The surface that the binder covers is a patch where a helix, a strand and several loops of the target come together, mixing greasy side chains with polar and charged ones. The target is a HicA family toxin from Oscillatoriales, of the type II toxin-antitoxin systems; HicA toxins are small RNA-cutting proteins held in check by partner antitoxins. The binder is a nanobody, a single antibody domain that reaches its target mainly through three loops, CDR1 to CDR3. Structures and outcomes alike were computed with a predictive model, not measured.

Target sequence: MPTSGFYKLPELDLSDIAIEDVINYVTNHGWKPSKNHSSHLLIFDGPVDNYGEPIRLVLPTNHNYTDAELRMTEAIDLLANVEERDHQEILESLKEIQKQYVSN

Starting binder sequence: EVQLVESGGGLVQPGGSLRLSCTASGMDNVIFGMGWYRQAPGNQRELAATIILMEGPKYADSVKGRFTISRDKNTVYLQMNSLKPEDTAVYYCHLALADSLDDFEEYWGQGTQVTVSS

Predicted starting complex, target first:
């Protein structure tokens, strides 16, 4: 069940998920790069909420940043909430987007 | 330090096939782009095929339908089918790493020769 607090973030297995997979997924699903730029963060604007403000998804630019795993988990949790889907369904969709780049 | 290791070039007859690979290592940044540029004698370096973050595969018109680019993690592959003498060139692996969506650093491989000749 999606939650609004980061204290309730799920424990996810991200070993097969790259930051690029999430970027490709969200842009394929209508999210746009935000005009609000930040060093070391990639920001995407999603659907507007009931107040007309775009929902923002935040990703790290580097796999080795100390907060990279947390930001990836927060992003996937956000997607689960927005799409009203189970976290495992989101992870499977991320693996499916990977197949666009696999040889053979 | 970023390293690009290329393989797969060589000599082949017209109509033949080759598969190039390039593996990037020594970096942790998001890959903005990864693929292949080529340069024939007397010509400028030109795009052959690349995979661009958010856009997917991109091909030069001269290779569409014959070349297929793909990627598995930090390795990019170029399957080159129905090769023609005009495909003869040095093929350079190209990597663009993003620090942000507006800022990236580029790296080039040493090049691998592809020769299509009867």
């Amino acid at each position: 069940m999606p939650t609004s607090g980061f204290y309730k973030l799920p424990e996810l297995d991200l070993s097969d998920i790259a930051i690029e997979d999430v970027i490709n997924y969200v842009t394929n699903h209508g999210w746009k790069p935000s005009k609000n730029h930040s060093s070391h963060l990639l920001i995407f604007d999603g659907p507007v909420d009931n107040y007309g403000e775009p929902i923002r998804l935040v990703l790290p630019t580097n796999h080795n940043y100390t907060d990279a795993e947390l930001r990836m988990t927060e992003a996937i949790d956000l997607l689960a909430n927005v799409e009203e889907r189970d976290h495992q369904e989101i992870l499977e969709s991320l693996k499916e987007i990977q197949k666009q780049y696999v040889s053979n | 330090e970023v390293q690009l290791v290329e393989s797969g070039g060589g000599l082949v007859q017209p109509g033949g096939s080759l598969r190039l690979s390039c593996t990037a290592s020594g970096m942790d940044n998001v890959i903005f782009g990864m693929g292949w540029y080529r340069q024939a004698p007397g010509n400028q370096r030109e795009l052959a095929a690349t995979i661009i973050l958010m856009e997917g595969p991109k091909y030069a018109d001269s290779v569409k339908g014959r070349f297929t680019i793909s990627r598995d993690k930090n390795t990019v592959y170029l399957q080159m089918n129905s090769l023609k003498p005009e495909d003869t060139a040095v093929y350079y692996c190209h990597l663009a790493l993003a620090d942000s969506l507006d800022d990236f650093e580029e790296y080039w491989g040493q090049g691998t020769q592809v020769t299509v000749s009867s």

Numbering runs sequentially along each chain, so it differs from standard antibody schemes. In the starting model, binder CDR1 (D28 to I31) ran along target residues E20 and T61 to N64. In CDR2, L53 and M54 sat on the target helix at I23. In CDR3, L101 covered target P33, L42 and F44. From the binder framework, R71 formed a salt bridge with target E20. Each trial below changed the best design so far, called the parent.

Trial 1 made the mutation G to Y at position 56, in CDR2. The variant was expected to be a much weaker binder, and the parent stayed. G56 had only grazed target Y101, and with Y56 the model could no longer place the interface reliably. A likely reason is bulk: a large aromatic ring replaced a residue with no side chain at all.

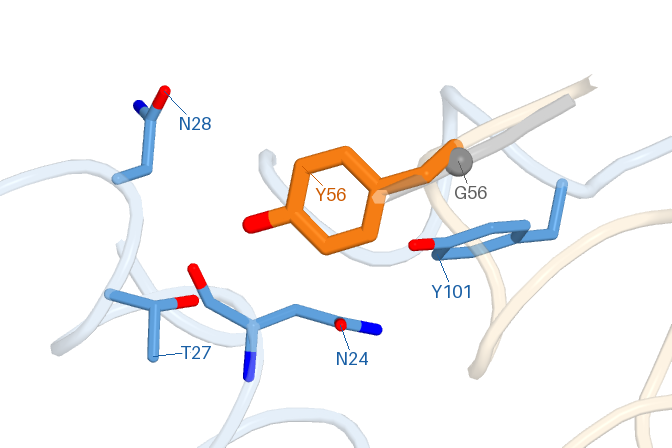
Mutation G56Y laid onto the parent's pose, with the old residue gray, the new side chain orange and target residues N24, T27, N28 and Y101 blue. These views use one predicted model apiece and draw its polar contacts as dashes; the discussion ignores those that don't recur across predictions.

Trial 2 tested D to E at position 102, in CDR3. Predicted affinity was essentially unchanged, so the parent was kept. D102 had hydrogen-bonded to target H37, while the longer E102, with the same charge, held no lasting contact. That bond probably contributed little.

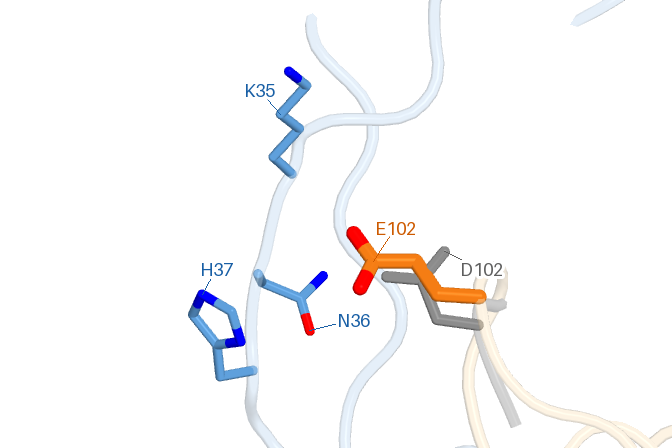
Mutation D102E in CDR3, shown with target residues K35, N36 and H37.

Trial 3 combined D to G at position 28, in CDR1, with A to L at position 98, in CDR3. The pair was expected to enhance affinity, and the double mutant became the new parent. G28 kept the backbone pairing with target H63 but lost the contacts D28 had made with N64. L98 now packed against target L42, which A98 had not reached. Greasy contact with L42 may have helped, but the two mutations were not tested apart, so neither can take the credit.

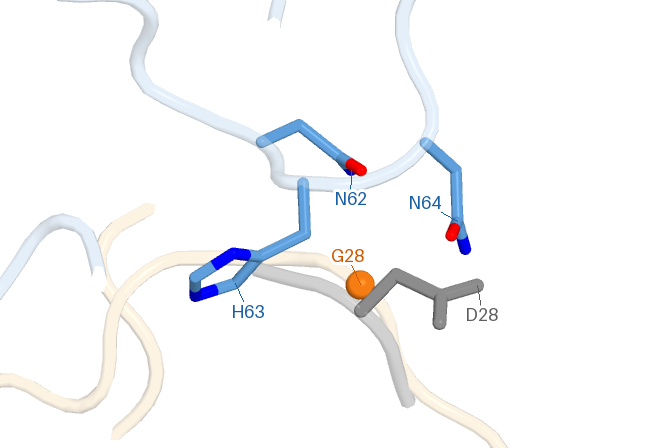
Mutation D28G in CDR1, shown with target residues N62, H63 and N64.

Trial 4 joined L to I at position 53 with G to P at position 56, both in CDR2. Together they were expected to reduce affinity greatly, and the parent remained. I53 still packed against target E20 and I23, as L53 had, while P56 lost the light touch on Y101. The surviving contacts at 53 make the rigid proline a reasonable suspect, though the pair does not prove it.

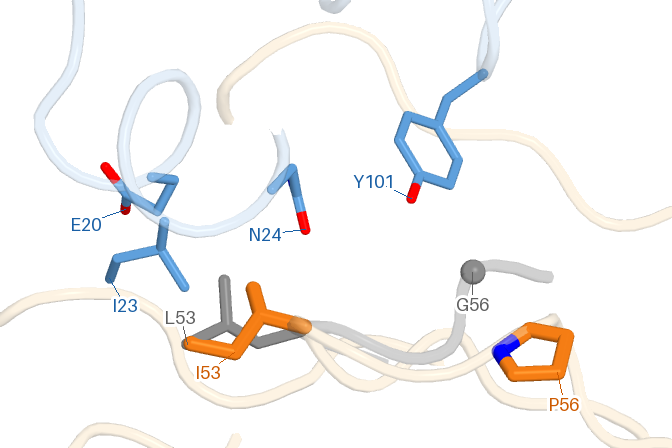
Mutations L53I and G56P in CDR2, shown with target residues E20, I23, N24 and Y101.

Trial 5 introduced L to W at position 101, in CDR3. This variant was expected to be a stronger binder and was carried forward as the parent. L101 had been packing only on target L42. W101 covered P33, L42 and F44, and its side chain also hydrogen-bonded to the backbone of S34 and I43. Tryptophan is large and aromatic yet has one polar group, which plausibly suits a greasy patch with exposed backbone nearby.

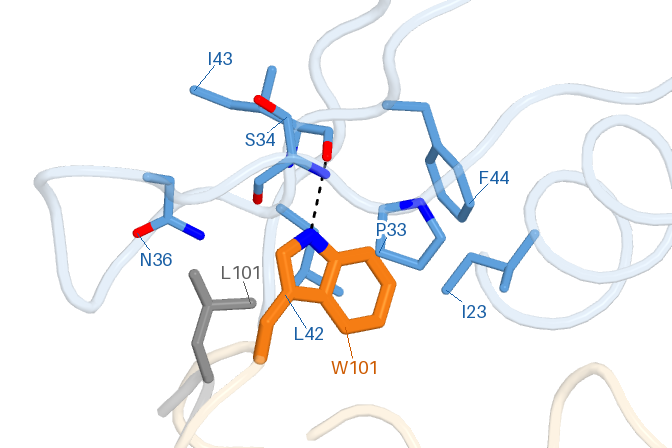
Mutation L101W in CDR3, shown with target residues I23, P33, S34, N36, L42, I43 and F44.

Trial 6 put M in place of L at position 53. It was expected to be a weaker binder, and the parent stood. M53 kept its packing on target I23 but lost E20. Its neighbor M54 also let go of I23 and of its backbone bond to N24, and new bonds from binder D99 to target H40 did not make up for this. The more flexible methionine may have fitted the helix less snugly.

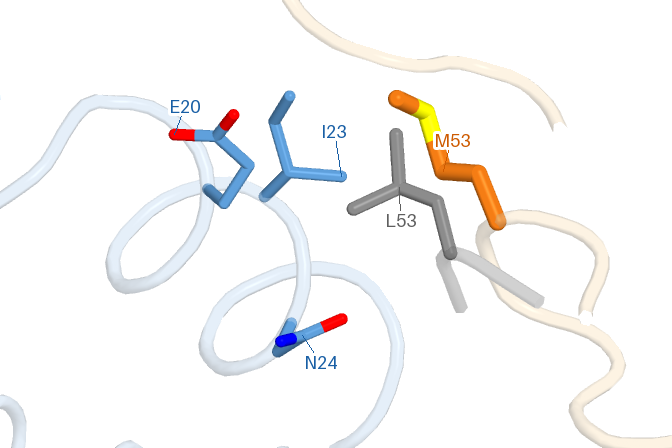
Mutation L53M in CDR2, shown with target residues E20, I23 and N24.

Trial 7 changed L to F at position 98. No real difference in affinity was expected, and the parent was retained. F98 still packed on target L42 and added T61, but W101 lost its packing on F44 and its bond to the backbone of I43. The larger ring's gain was probably offset by the losses next door.

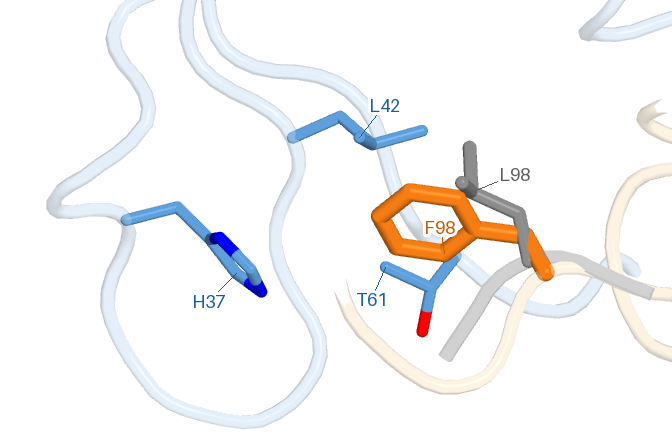
Mutation L98F in CDR3, shown with target residues H37, L42 and T61.

Trial 8 paired I to H at position 31, in CDR1, with W to S at position 101. The double mutant was expected to be a far weaker binder, leaving the parent in place. I31 had bonded to target E20 through its backbone, and W101 had covered P33, L42 and F44; neither replacement could be placed with confidence. Serine is too small and polar to fill tryptophan's role, a likely part of the problem, but the share owed to H31 is unknown.

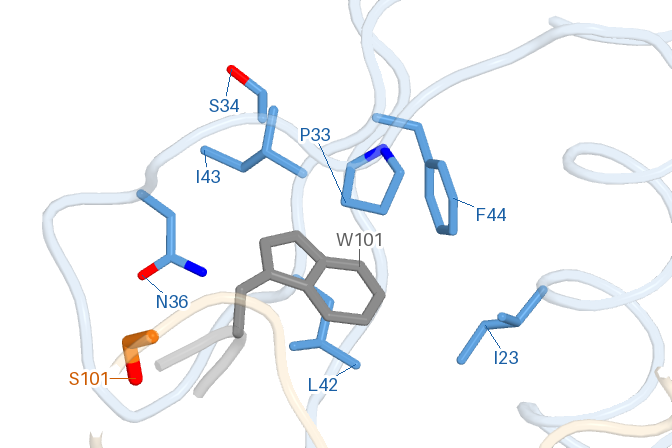
Mutation W101S laid onto the parent's pose, shown with target residues I23, P33, S34, N36, L42, I43 and F44.

Trial 9 combined N to G at position 29, in CDR1, with S to A at position 100, in CDR3. A large drop in affinity was expected, and the parent was kept. N29 had hydrogen-bonded to target N62; G29, having no side chain, only brushed E20, T61 and N62. A100 touched several target residues lightly, and D99 gained contacts with H40. The lost N62 bond may explain the drop, but the mutations were not separated.

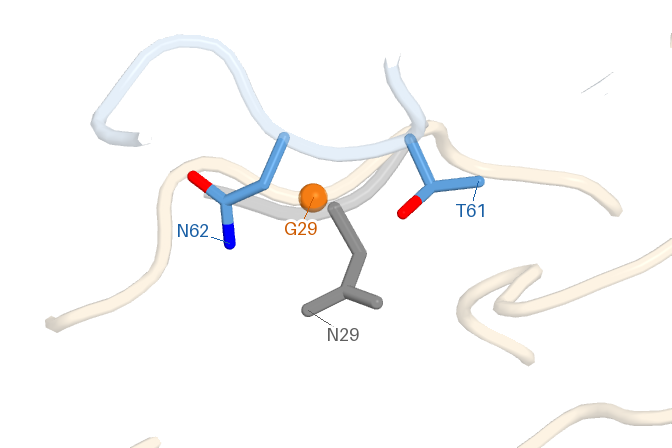
Mutation N29G in CDR1, shown with target residues T61 and N62.

Trial 10 replaced M with S at position 54, in CDR2. The result was expected to be a much weaker binder, so the parent held. M54 had packed on target I23, T27 and F44 and bonded to N24 through its backbone. S54 kept T27 and a hydrogen bond to N24 but lost I23 and F44. A short polar side chain probably cannot replace methionine's greasy reach.

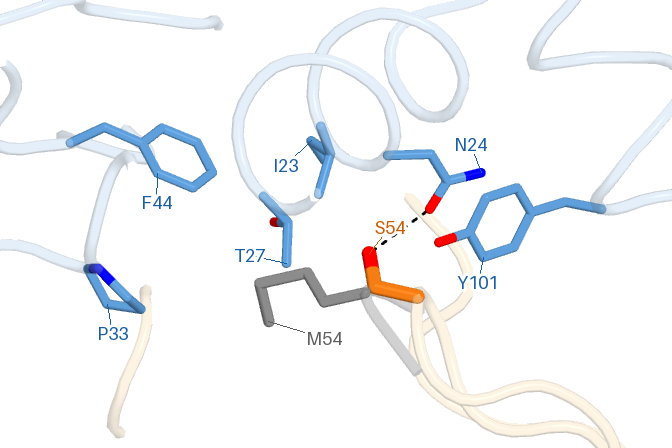
Mutation M54S in CDR2, shown with target residues I23, N24, T27, P33, F44 and Y101.

Trial 11 returned to position 56 with G to A. It was expected to reduce affinity, and the parent stayed. Neither residue held a lasting contact, yet the surroundings changed: L53 lost its packing on target E20, M54 its bond to N24, and R71 its salt bridge with E20. Even one added methyl group may have disturbed how this loop settled.

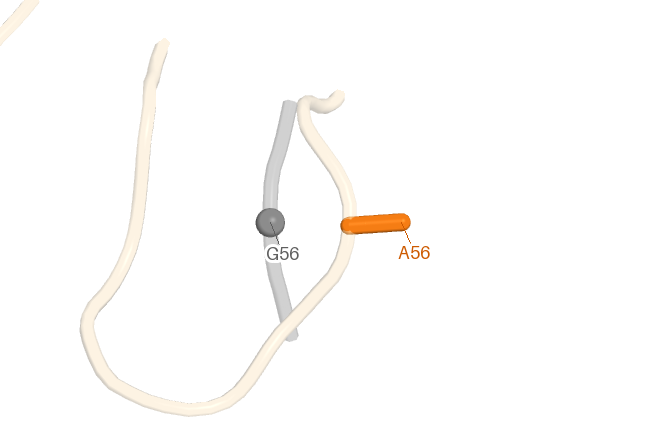
Mutation G56A in CDR2, with the parent binder laid onto the new pose and no target residue close enough to be drawn.

Trial 12 changed G to P at position 28. The variant was expected to be a weaker binder, and the parent went unchanged. G28 had bonded to target H63 through its backbone; P28 lost those bonds and merely grazed N62, despite new contacts from M27 and N29. Proline's rigid backbone, with less capacity for hydrogen bonding, is a plausible cause.

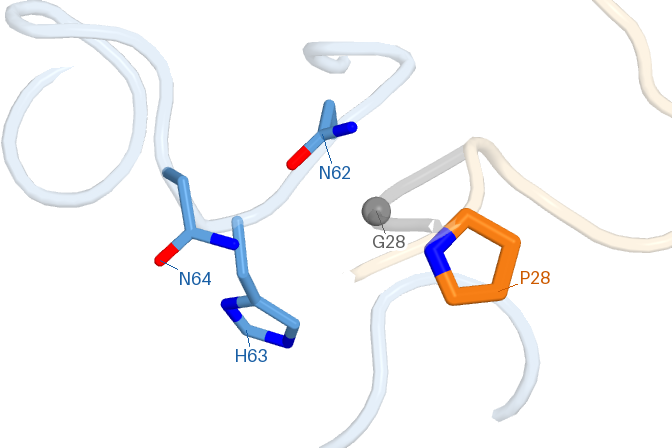
Mutation G28P in CDR1, shown with target residues N62, H63 and N64.

Trial 13 swapped D for A at position 99, in CDR3. Affinity was expected to stay about level, and the parent was kept. Both residues touched target S39 and T61 only lightly, so the lost charge probably had little to act on.

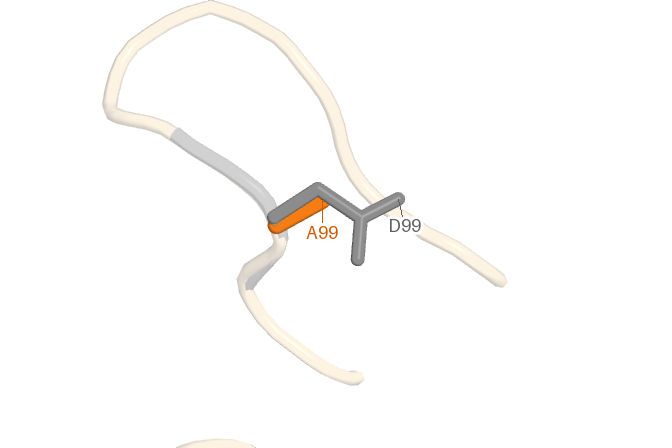
Mutation D99A in CDR3, with no target residue close enough to be drawn.

Trial 14 combined M to V at position 27, in CDR1, with L to R at position 53. Together they were expected to make a far weaker binder, and the parent remained. M27 had only brushed target H63 and N64, whereas L53 had packed on E20 and I23. Neither new residue could be placed reliably. Putting a charged arginine against greasy I23 is the likelier fault, though the pair leaves this open.

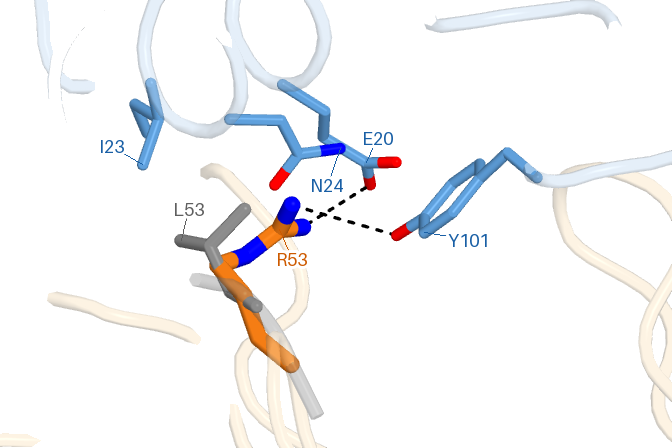
Mutation L53R in CDR2, shown with target residues E20, I23, N24 and Y101.

Trial 15 made Y to L at position 59, at the end of CDR2. It was expected to enhance affinity and became the new parent. Y59 had no lasting contact, and L59 itself only grazed target S103. Nearby, however, P57 now packed on S103 and I69 bonded to it through the backbone, while R71 lost a backbone pairing with V102. The smaller side chain may have let the target's tail settle closer.

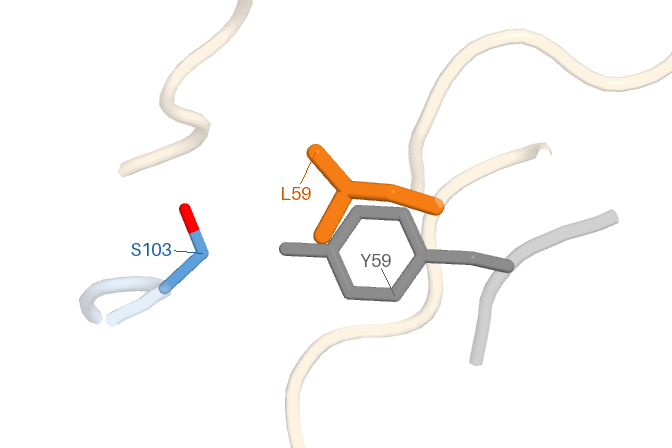
Mutation Y59L in CDR2, shown with target residue S103.

Trial 16 tried T for L at position 53. A weaker binder was expected, and the parent stayed. T53 still packed on target I23 but not on E20, and G28 lost one of its bonds to H63. Threonine is smaller and more polar than leucine, so it probably covered the helix less well.

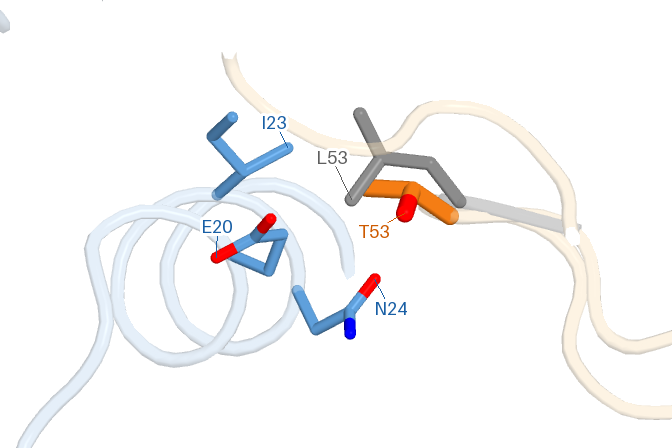
Mutation L53T in CDR2, shown with target residues E20, I23 and N24.

Trial 17 exchanged P for L at position 57, in CDR2. The mutation was expected to reduce affinity, and the parent was kept. P57 had packed on target S103, and L57 held nothing steadily; contacts from G28 to H63, V30 to L42 and S70 to V102 went too. Leucine is also greasy, so the contacts show what was lost but not why.

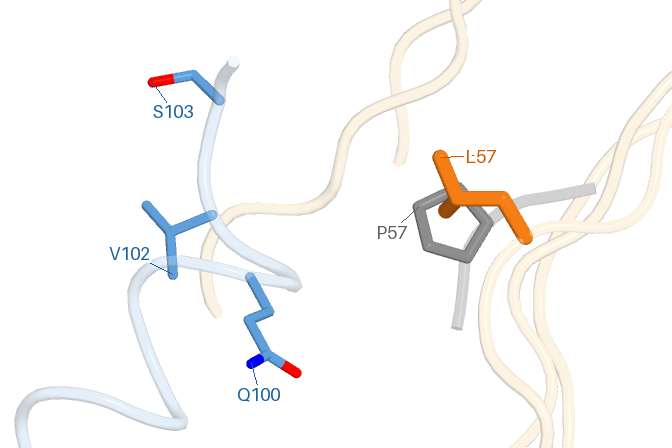
Mutation P57L in CDR2, shown with target residues Q100, V102 and S103.

The best design was therefore the parent from trial 15, carrying D28G, A98L, L101W and Y59L. It was predicted to be a much stronger binder than the starting design, with a confidently modelled interface.

Final binder sequence: EVQLVESGGGLVQPGGSLRLSCTASGMGNVIFGMGWYRQAPGNQRELAATIILMEGPKLADSVKGRFTISRDKNTVYLQMNSLKPEDTAVYYCHLALLDSWDDFEEYWGQGTQVTVSS

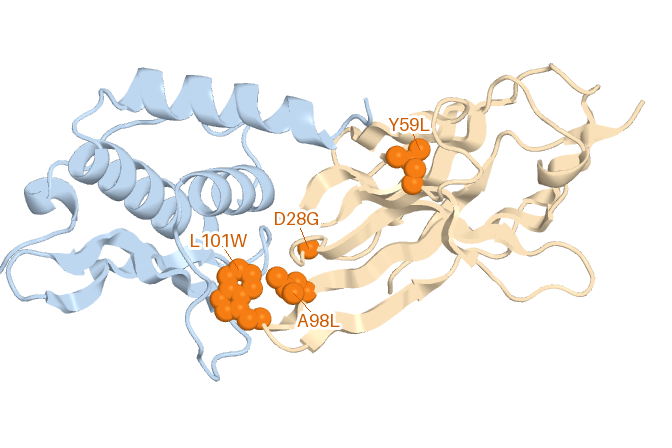
The whole final complex, with the target pale blue, the binder pale orange and the side chains that differ from the start shown as orange spheres.

What does this target want from a binder? The predictions favor a broad aromatic side chain at 101, over target P33, L42 and F44, with a polar group to meet the nearby backbone. At 98, a greasy residue can reach L42, and leucine and phenylalanine looked equivalent. Against the helix, they favor leucine at 53 and methionine at 54: methionine or threonine at 53 lost ground, as did serine at 54. Arginine at 53 also fared badly, but only alongside another mutation.

Position 56 is best left as glycine, since alanine alone was unfavorable and tyrosine much more so. Glycine at 28 did better than proline, while its advantage over aspartate was never isolated from A98L. Near the target's tail, leucine at 59 and proline at 57 were preferred. Asparagine at 29, bonded to N62, is worth keeping as a precaution, because its only test came with a second mutation. Positions 99 and 102 tolerated the changes tried, so the predictions give little reason to expect much from them.